# Side-chain replacements in a nanobody against glutaredoxin

Target, glutaredoxin: MSSTQPEIIIYATKTCPFCTMAKSLLDGKGLTYDVIDVGTDRSMWQELQEKTGRNTVPQVFVGEQHIGGFDDLSAADRSGELDQILAK

Starting nanobody: QGQLVESGGGLVQPGGSLRLSCADAGDIQSNVVLAWYRQAPGKERELVARILTATYTEYADFVKGRFTISRDNAKSTLYLQMNSLKPEDTAMYYCAREVYLMFGGVDTYWGQGTRVTVSA

Here is the predicted structure of the unmutated complex.
Amino acid sequence: MSSTQPEIIIYATKTCPFCTMAKSLLDGKGLTYDVIDVGTDRSMWQELQEKTGRNTVPQVFVGEQHIGGFDDLSAADRSGELDQILAK
Amino acid sequence: QGQLVESGGGLVQPGGSLRLSCADAGDIQSNVVLAWYRQAPGKERELVARILTATYTEYADFVKGRFTISRDNAKSTLYLQMNSLKPEDTAMYYCAREVYLMFGGVDTYWGQGTRVTVSA
């Protein structure tokens, strides 16, 4: 992990359109990521809300860093910040 | 997050055009989708188009390039440009705001609708 791409995690539900767009953005950059389906697992909701301050999907993490939802991910990509985060 | 208010409906001949507007649609933020739906008499409400971001749109198959969904962030307004209208497009048209939640729910906020009638 530390010698290659940092771990990327998308917390998502199956029907969320912005979740699909987040996956497509990462796919287009050739990145690998894990998707965690939070639509049915209530045990994860409280932890995610405490970590992020959000109750919406998607929520994207690179390592321990919370990127945010799709609009945050997209902005980080356009600015070059996402590439900088990934190079750490 | 005002109340969604549609306008621009009316009576038009087949082949004509209308531009629908939805005021107070707000900006799209993470997991907020803006959409147009329609409901013809005796039928269920159906999706017409969604706009996820300024550059990402989805259309129902029956649209076939005749309608264009768009937004003006400065005016907080959602639009639907409808061209080449057919009698089958006759319906009440609704603006919607859809918020996708962690527990799998979707909060949908509806306008009151604007009527479109396509007849000779």

The target site centres on Cys16, Pro17 and Phe18, with Met21 nearby. It extends to Trp45, the loop from Asn55 to Pro58, and a helix beginning at Phe70. All structures and binding changes here are computed, and none has been checked by measurement.

Numbering is sequential along each chain and follows no antibody scheme. Each step alters the working design, the best nanobody so far.

## Step 1: Ile28 to Lys, Met102 to Tyr

Q: What verdict would you give this pair for binding?

A: Unfavourable; predicted binding goes down. Ile28 in CDR1 has no lasting contact, whereas Met102 in CDR3 nestles against the target's Leu48 and Asn55 to Val57. A rigid ring may fit poorly there, but the variant cannot be placed reliably.

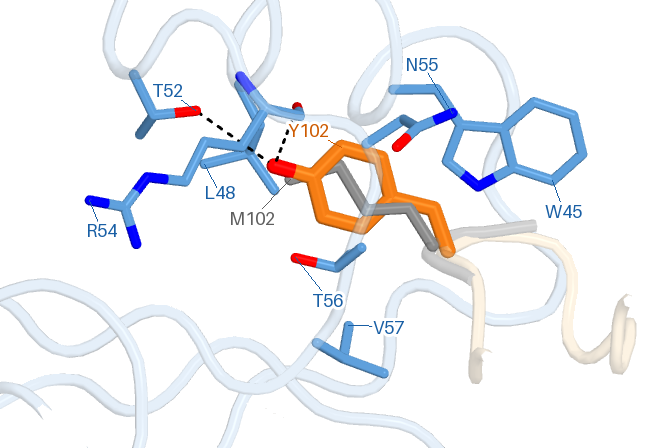
Met102 to Tyr, old side chain gray and new orange, with target Trp45, Leu48 and Val57 in blue. Only one of the repeated predictions is pictured each time, with dashes for its possible hydrogen bonds; the text counts only contacts that most of the models share.

## Step 2: Leu52 to Phe

Q: Would the nanobody bind better or worse after this replacement?

A: Worse, by prediction. Leu52 in CDR2 rests on the target's hydrophobic Pro17, Phe18 and Met21. Phe is also hydrophobic, so shape may be the difficulty in this setting, though its position is uncertain.

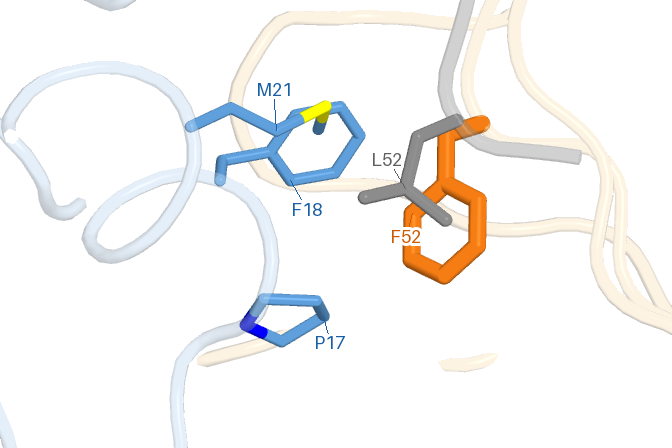
Leu52 to Phe, with target Pro17, Phe18 and Met21.

## Step 3: Phe103 to Thr, Gly104 to Asn

Q: If built, would this variant beat the working design?

A: Most likely; predicted binding improves, and both CDR3 replacements are kept. Thr103 meets the target's Trp45 as Phe did. Asn104 lies against target Thr13 and Gly39, which glycine only grazed. Filling that space may help, although neither replacement is tested alone.

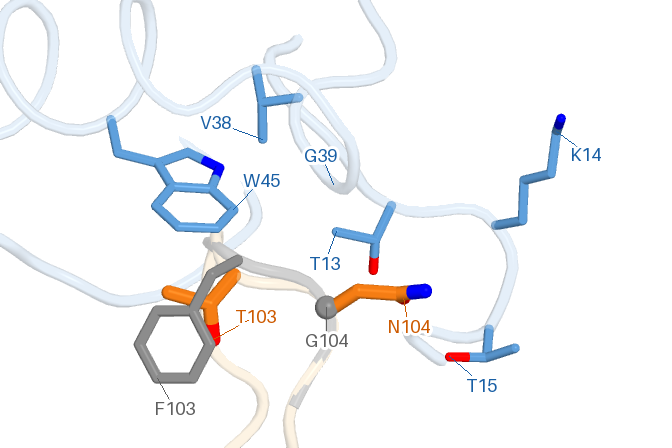
Phe103 to Thr and Gly104 to Asn, with target Thr13, Gly39 and Trp45.

## Step 4: Asn31 to Lys, Leu52 to Phe

Q: Is this variant predicted to be the better binder?

A: No, predicted far worse. Asn31 in CDR1 hydrogen-bonds to the target's Phe70 and Asp71. Long, charged Lys may disrupt this, compounding the cost of Phe52, but no dependable structure supports the idea.

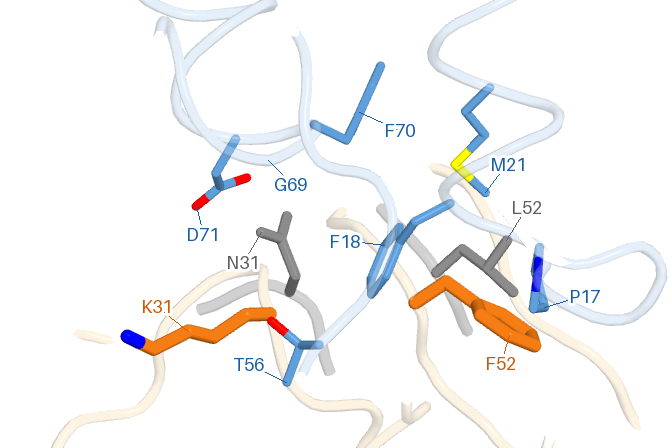
Asn31 to Lys and Leu52 to Phe, with target Phe18, Phe70 and Asp71.

## Step 5: Gln29 to Ser, Thr103 to Leu

Q: Judge this variant: does binding drop?

A: Yes, predicted binding drops sharply. Gln29 only brushes target Asp71, while Thr103 sits against target Trp45. Both Phe and Thr can make that contact, so Leu's size is no clear explanation, and the variant's placement is unresolved.

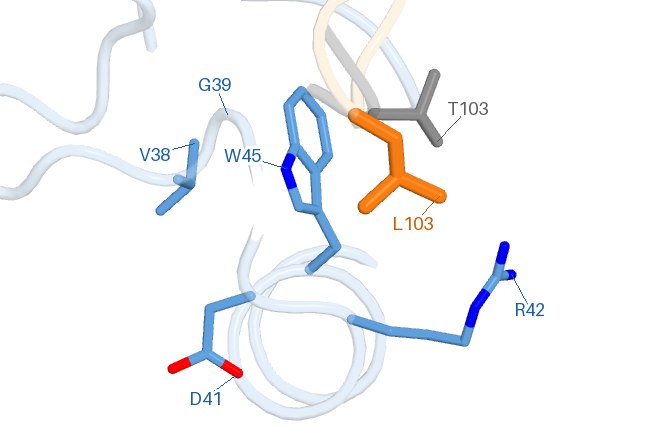
Thr103 to Leu, with target Val38, Gly39 and Trp45.

## Step 6: Gln29 to Asn, Asn31 to Val

Q: What is your verdict on these CDR1 replacements?

A: Neutral; predicted binding is flat, and neither is kept. Position 29 stays peripheral. Val31 still touches target Asp71 but lacks Asn's hydrogen bonds, suggesting that those bonds add little at this stage.

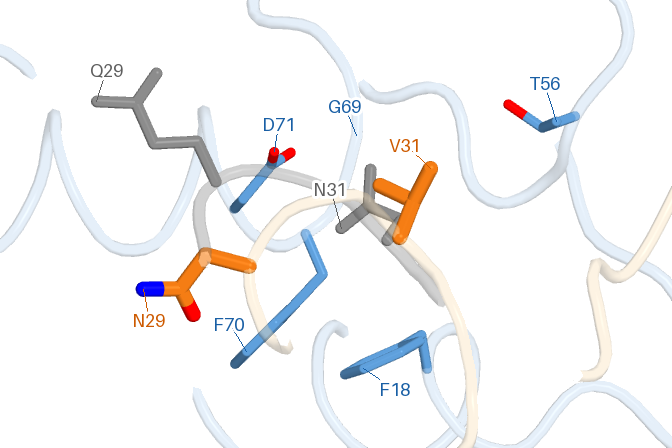
Gln29 to Asn and Asn31 to Val, with target Phe70 and Asp71.

## Step 7: Val33 to Ala

Q: Would binding be better or worse after this CDR1 replacement?

A: Far better, by prediction, and Ala33 is carried forward. Like Val, it contacts target Phe18. Nearby, the binder's Ser30 gains a hydrogen bond to the backbone of target Asp71, and its Asn31 gains one to target Thr56. The smaller side chain probably lets the loop settle closer.

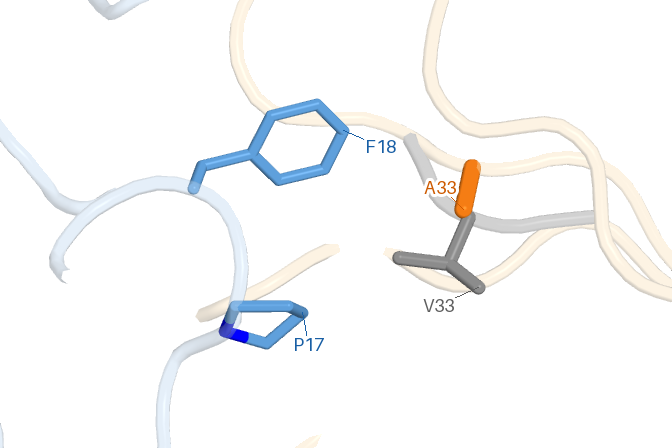
Val33 to Ala, with target Pro17 and Phe18.

## Step 8: Thr53 to Ala, Tyr100 to Ile

Q: Assuming this variant were built, would it outdo the working design?

A: Probably not; it is predicted to fall short. Tyr100 in CDR3 covers the target's Cys16, Pro17 and Phe18. Ile keeps the backbone hydrogen bond to target Val57 but loses Pro17, and the binder's Ala33 leaves Phe18. The missing ring may outweigh Ala53's closer contact with target Phe70.

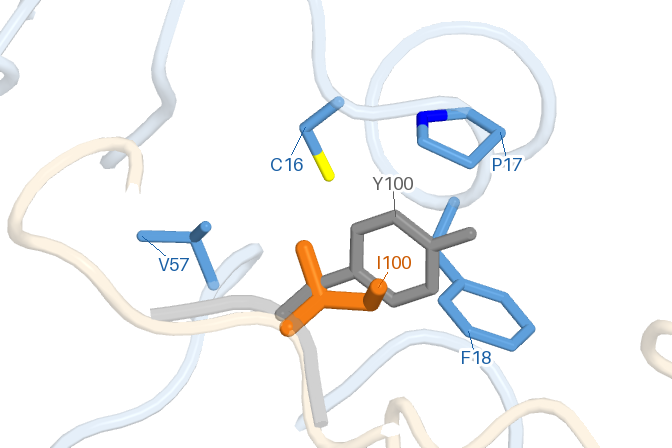
Tyr100 to Ile, with target Cys16, Pro17, Phe18 and Val57.

## Step 9: Leu52 to Phe, Asn104 to Asp

Q: Is this pair predicted to make a better binder?

A: Yes, predicted better, and both join the working design. Phe52 meets the same target residues as Leu. Asp104 retains Asn's hydrogen bonds to target Thr13 and Thr15, and now also lies against Thr15 and bonds to its backbone. A carboxylate accepts hydrogen bonds well, which may explain the gain, but Phe52 could also fit differently than in step 2.

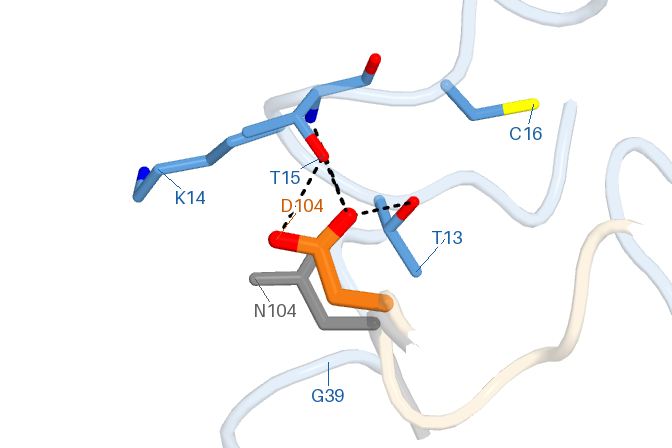
Asn104 to Asp, with target Thr13, Lys14 and Thr15.

## Step 10: Asn31 to Ser, Phe52 to Asp

Q: Judge this pair: does binding fall?

A: Yes, predicted binding falls steeply. Asn31 by now hydrogen-bonds to the target's Thr56 and the backbone of Val57, Pro58 and Phe70; Ser keeps only the Val57 bond. Asp52 brings charge to a hydrophobic patch and loses target Pro17 and Met21. Either could be costly.

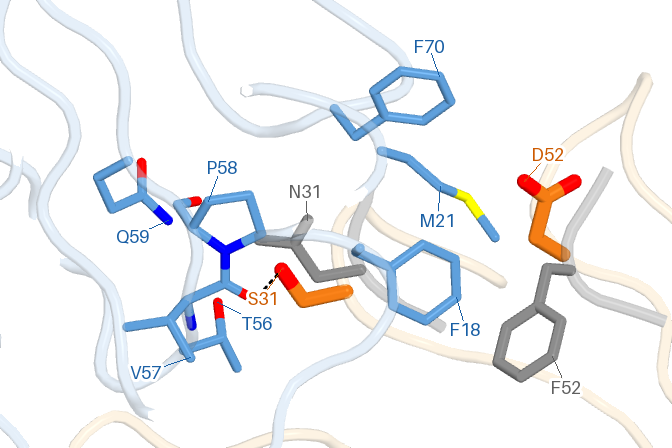
Asn31 to Ser and Phe52 to Asp, with target Phe18, Met21 and Val57.

## Step 11: Val32 to Tyr, Val99 to His

Q: How would you rate these replacements for binding?

A: Neutral; predicted binding is level, so the working design stands. Before and after, position 32 merely skims target Phe18, and position 99 target Thr56. These fringe positions seem to have room for rings, although some contacts shift elsewhere.

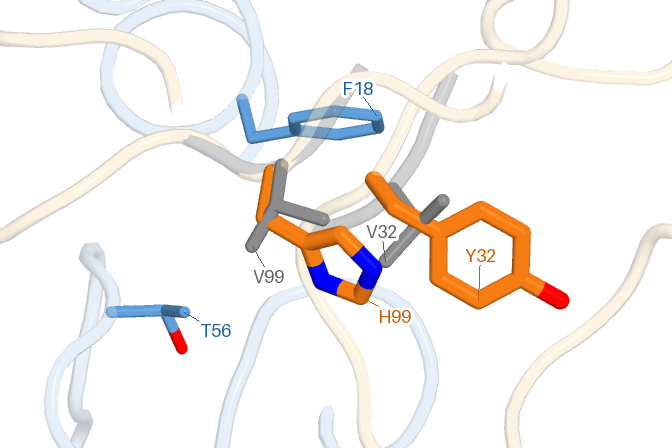
Val32 to Tyr and Val99 to His, with target Phe18 and Thr56.

## Step 12: Ser30 to Tyr, Val32 to Gly

Q: Would the nanobody bind better or worse with this pair?

A: Much worse, by prediction. Ser30 tucks against target Gly69 and hydrogen-bonds to Asp71 and Asp72. Tyr loses all this, and the binder's Asn31 loses target Thr56. The ring may be too bulky, and Gly32 may also loosen CDR1.

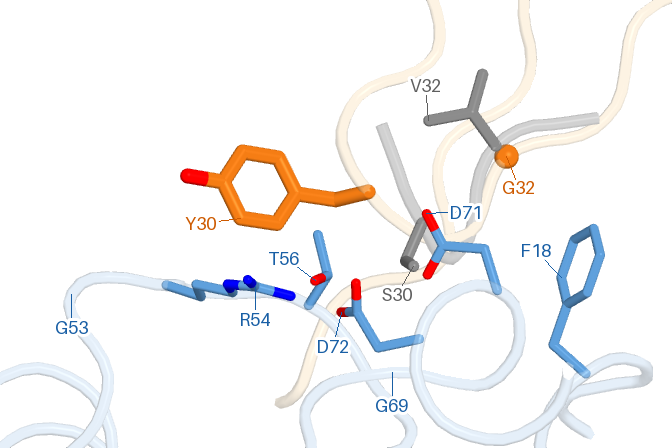
Ser30 to Tyr and Val32 to Gly, with target Thr56, Asp71 and Asp72.

## Step 13: Phe52 to Ile, Met102 to Thr

Q: If made, would this variant beat the working design?

A: Probably not; it is expected to fall far short. Ile52 retains Phe's partners. Thr102 keeps the backbone hydrogen bonds but trades packing against target Trp45 and Leu48 for Thr56 and Val57, while the binder's Asp104 loses some contact with target Thr15. Met's reach may be what is missing, though Ile52 could contribute.

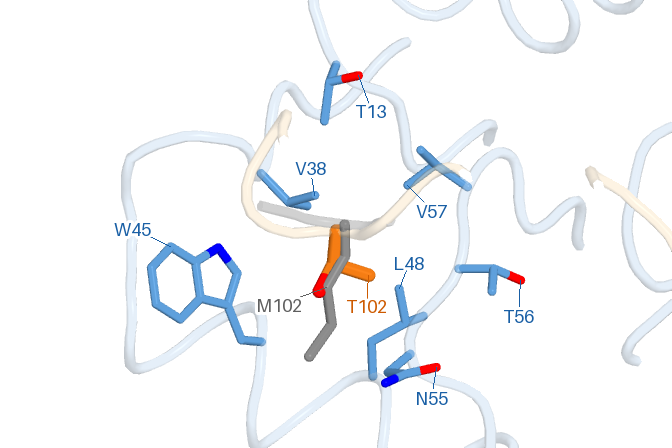
Met102 to Thr, with target Trp45, Leu48 and Asn55.

## Step 14: Tyr56 to Phe, Leu101 to Met

Q: Is this variant predicted to bind better?

A: No, predicted comparable, and it is set aside. The binder's Phe56 meets target Met21 as Tyr did, so the hydroxyl appears dispensable. Met101 reaches target Asn55, which Leu only grazed, without evident benefit.

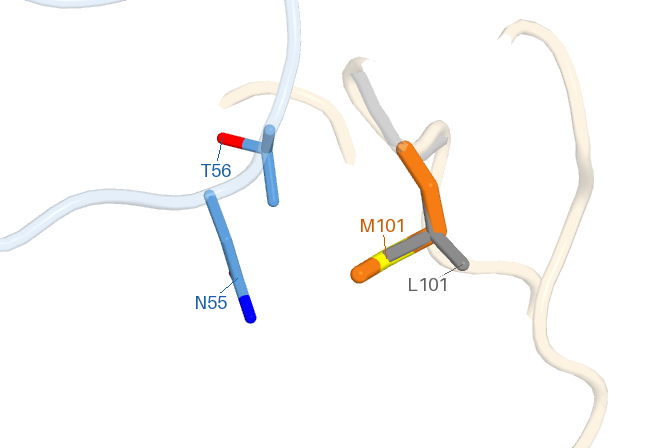
Leu101 to Met, with target Asn55 and Thr56.

## Step 15: Thr53 to Met

Q: Judge this CDR2 replacement: does binding drop?

A: Yes, predicted binding drops. Met keeps Thr's contact with target Phe70 and adds Asp71, so lost contacts do not explain the result. A long nonpolar chain may sit poorly beside that carboxylate.

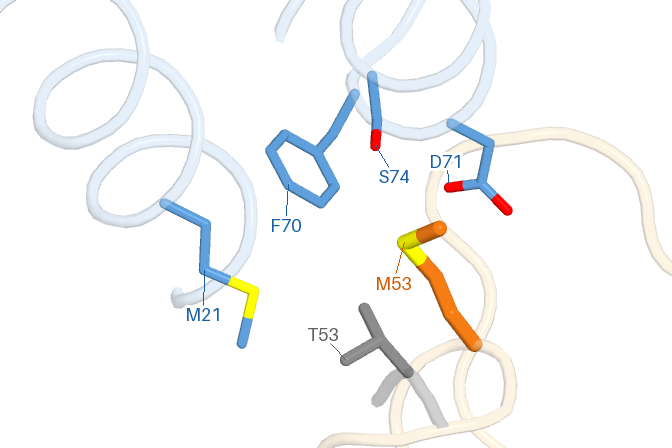
Thr53 to Met, with target Phe70 and Asp71.

## Step 16: Asn31 to Ser, Val32 to Ala

Q: What verdict would you give this CDR1 pair?

A: Unfavourable; predicted binding declines. Position 32 remains marginal, but Ser31 loses Asn's hydrogen bonds, and the binder's Ser30 slips off target Gly69 and Asp71. As in step 10, Ser seems too short to stand in for Asn.

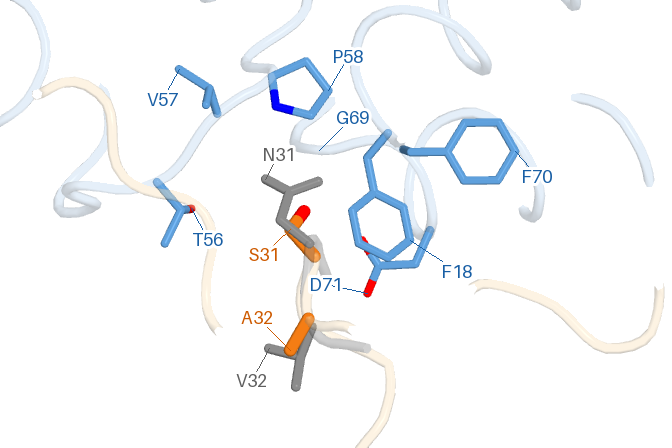
Asn31 to Ser and Val32 to Ala, with target Thr56, Val57, Pro58 and Phe70.

## The final design

The best design comes from step 9 and is predicted to bind far better than the start. It carries Val33 to Ala, Leu52 to Phe, Phe103 to Thr and Gly104 to Asp.

Final sequence: QGQLVESGGGLVQPGGSLRLSCADAGDIQSNVALAWYRQAPGKERELVARIFTATYTEYADFVKGRFTISRDNAKSTLYLQMNSLKPEDTAMYYCAREVYLMTDGVDTYWGQGTRVTVSA

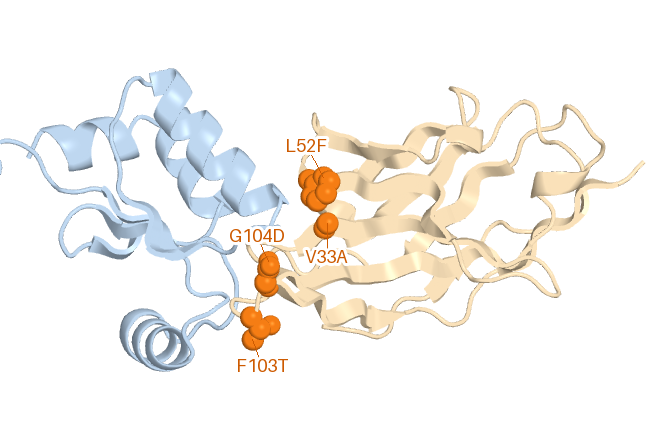
The final complex, target pale blue and binder pale orange, with side chains that differ from the start as orange spheres.

## What this target wants

The predictions favour hydrophobic cover over the target's Pro17, Phe18 and Met21, supplied by the binder's Tyr100, a ring at 56, and Leu or Phe at 52, depending on context. In CDR1 they favour a small Ala33, the clearest single gain, with compact, polar Ser30 and Asn31 hydrogen-bonding around target Asp71 and Thr56.

In CDR3 they favour a long, flexible Met102 against target Trp45 and Leu48, Thr103 beside it, and an acceptor such as Asp104 facing target Thr13 and Thr15. Most of these preferences are inferred from paired replacements.

They argue against charge at binder position 52, bulk at 30, a long chain at 53, Ser or Lys at 31, Leu at 103, and giving up Tyr100 or Met102. Replacements at the binder's fringe positions 29, 32, 99 and 101 bring no predicted gain in the combinations tried.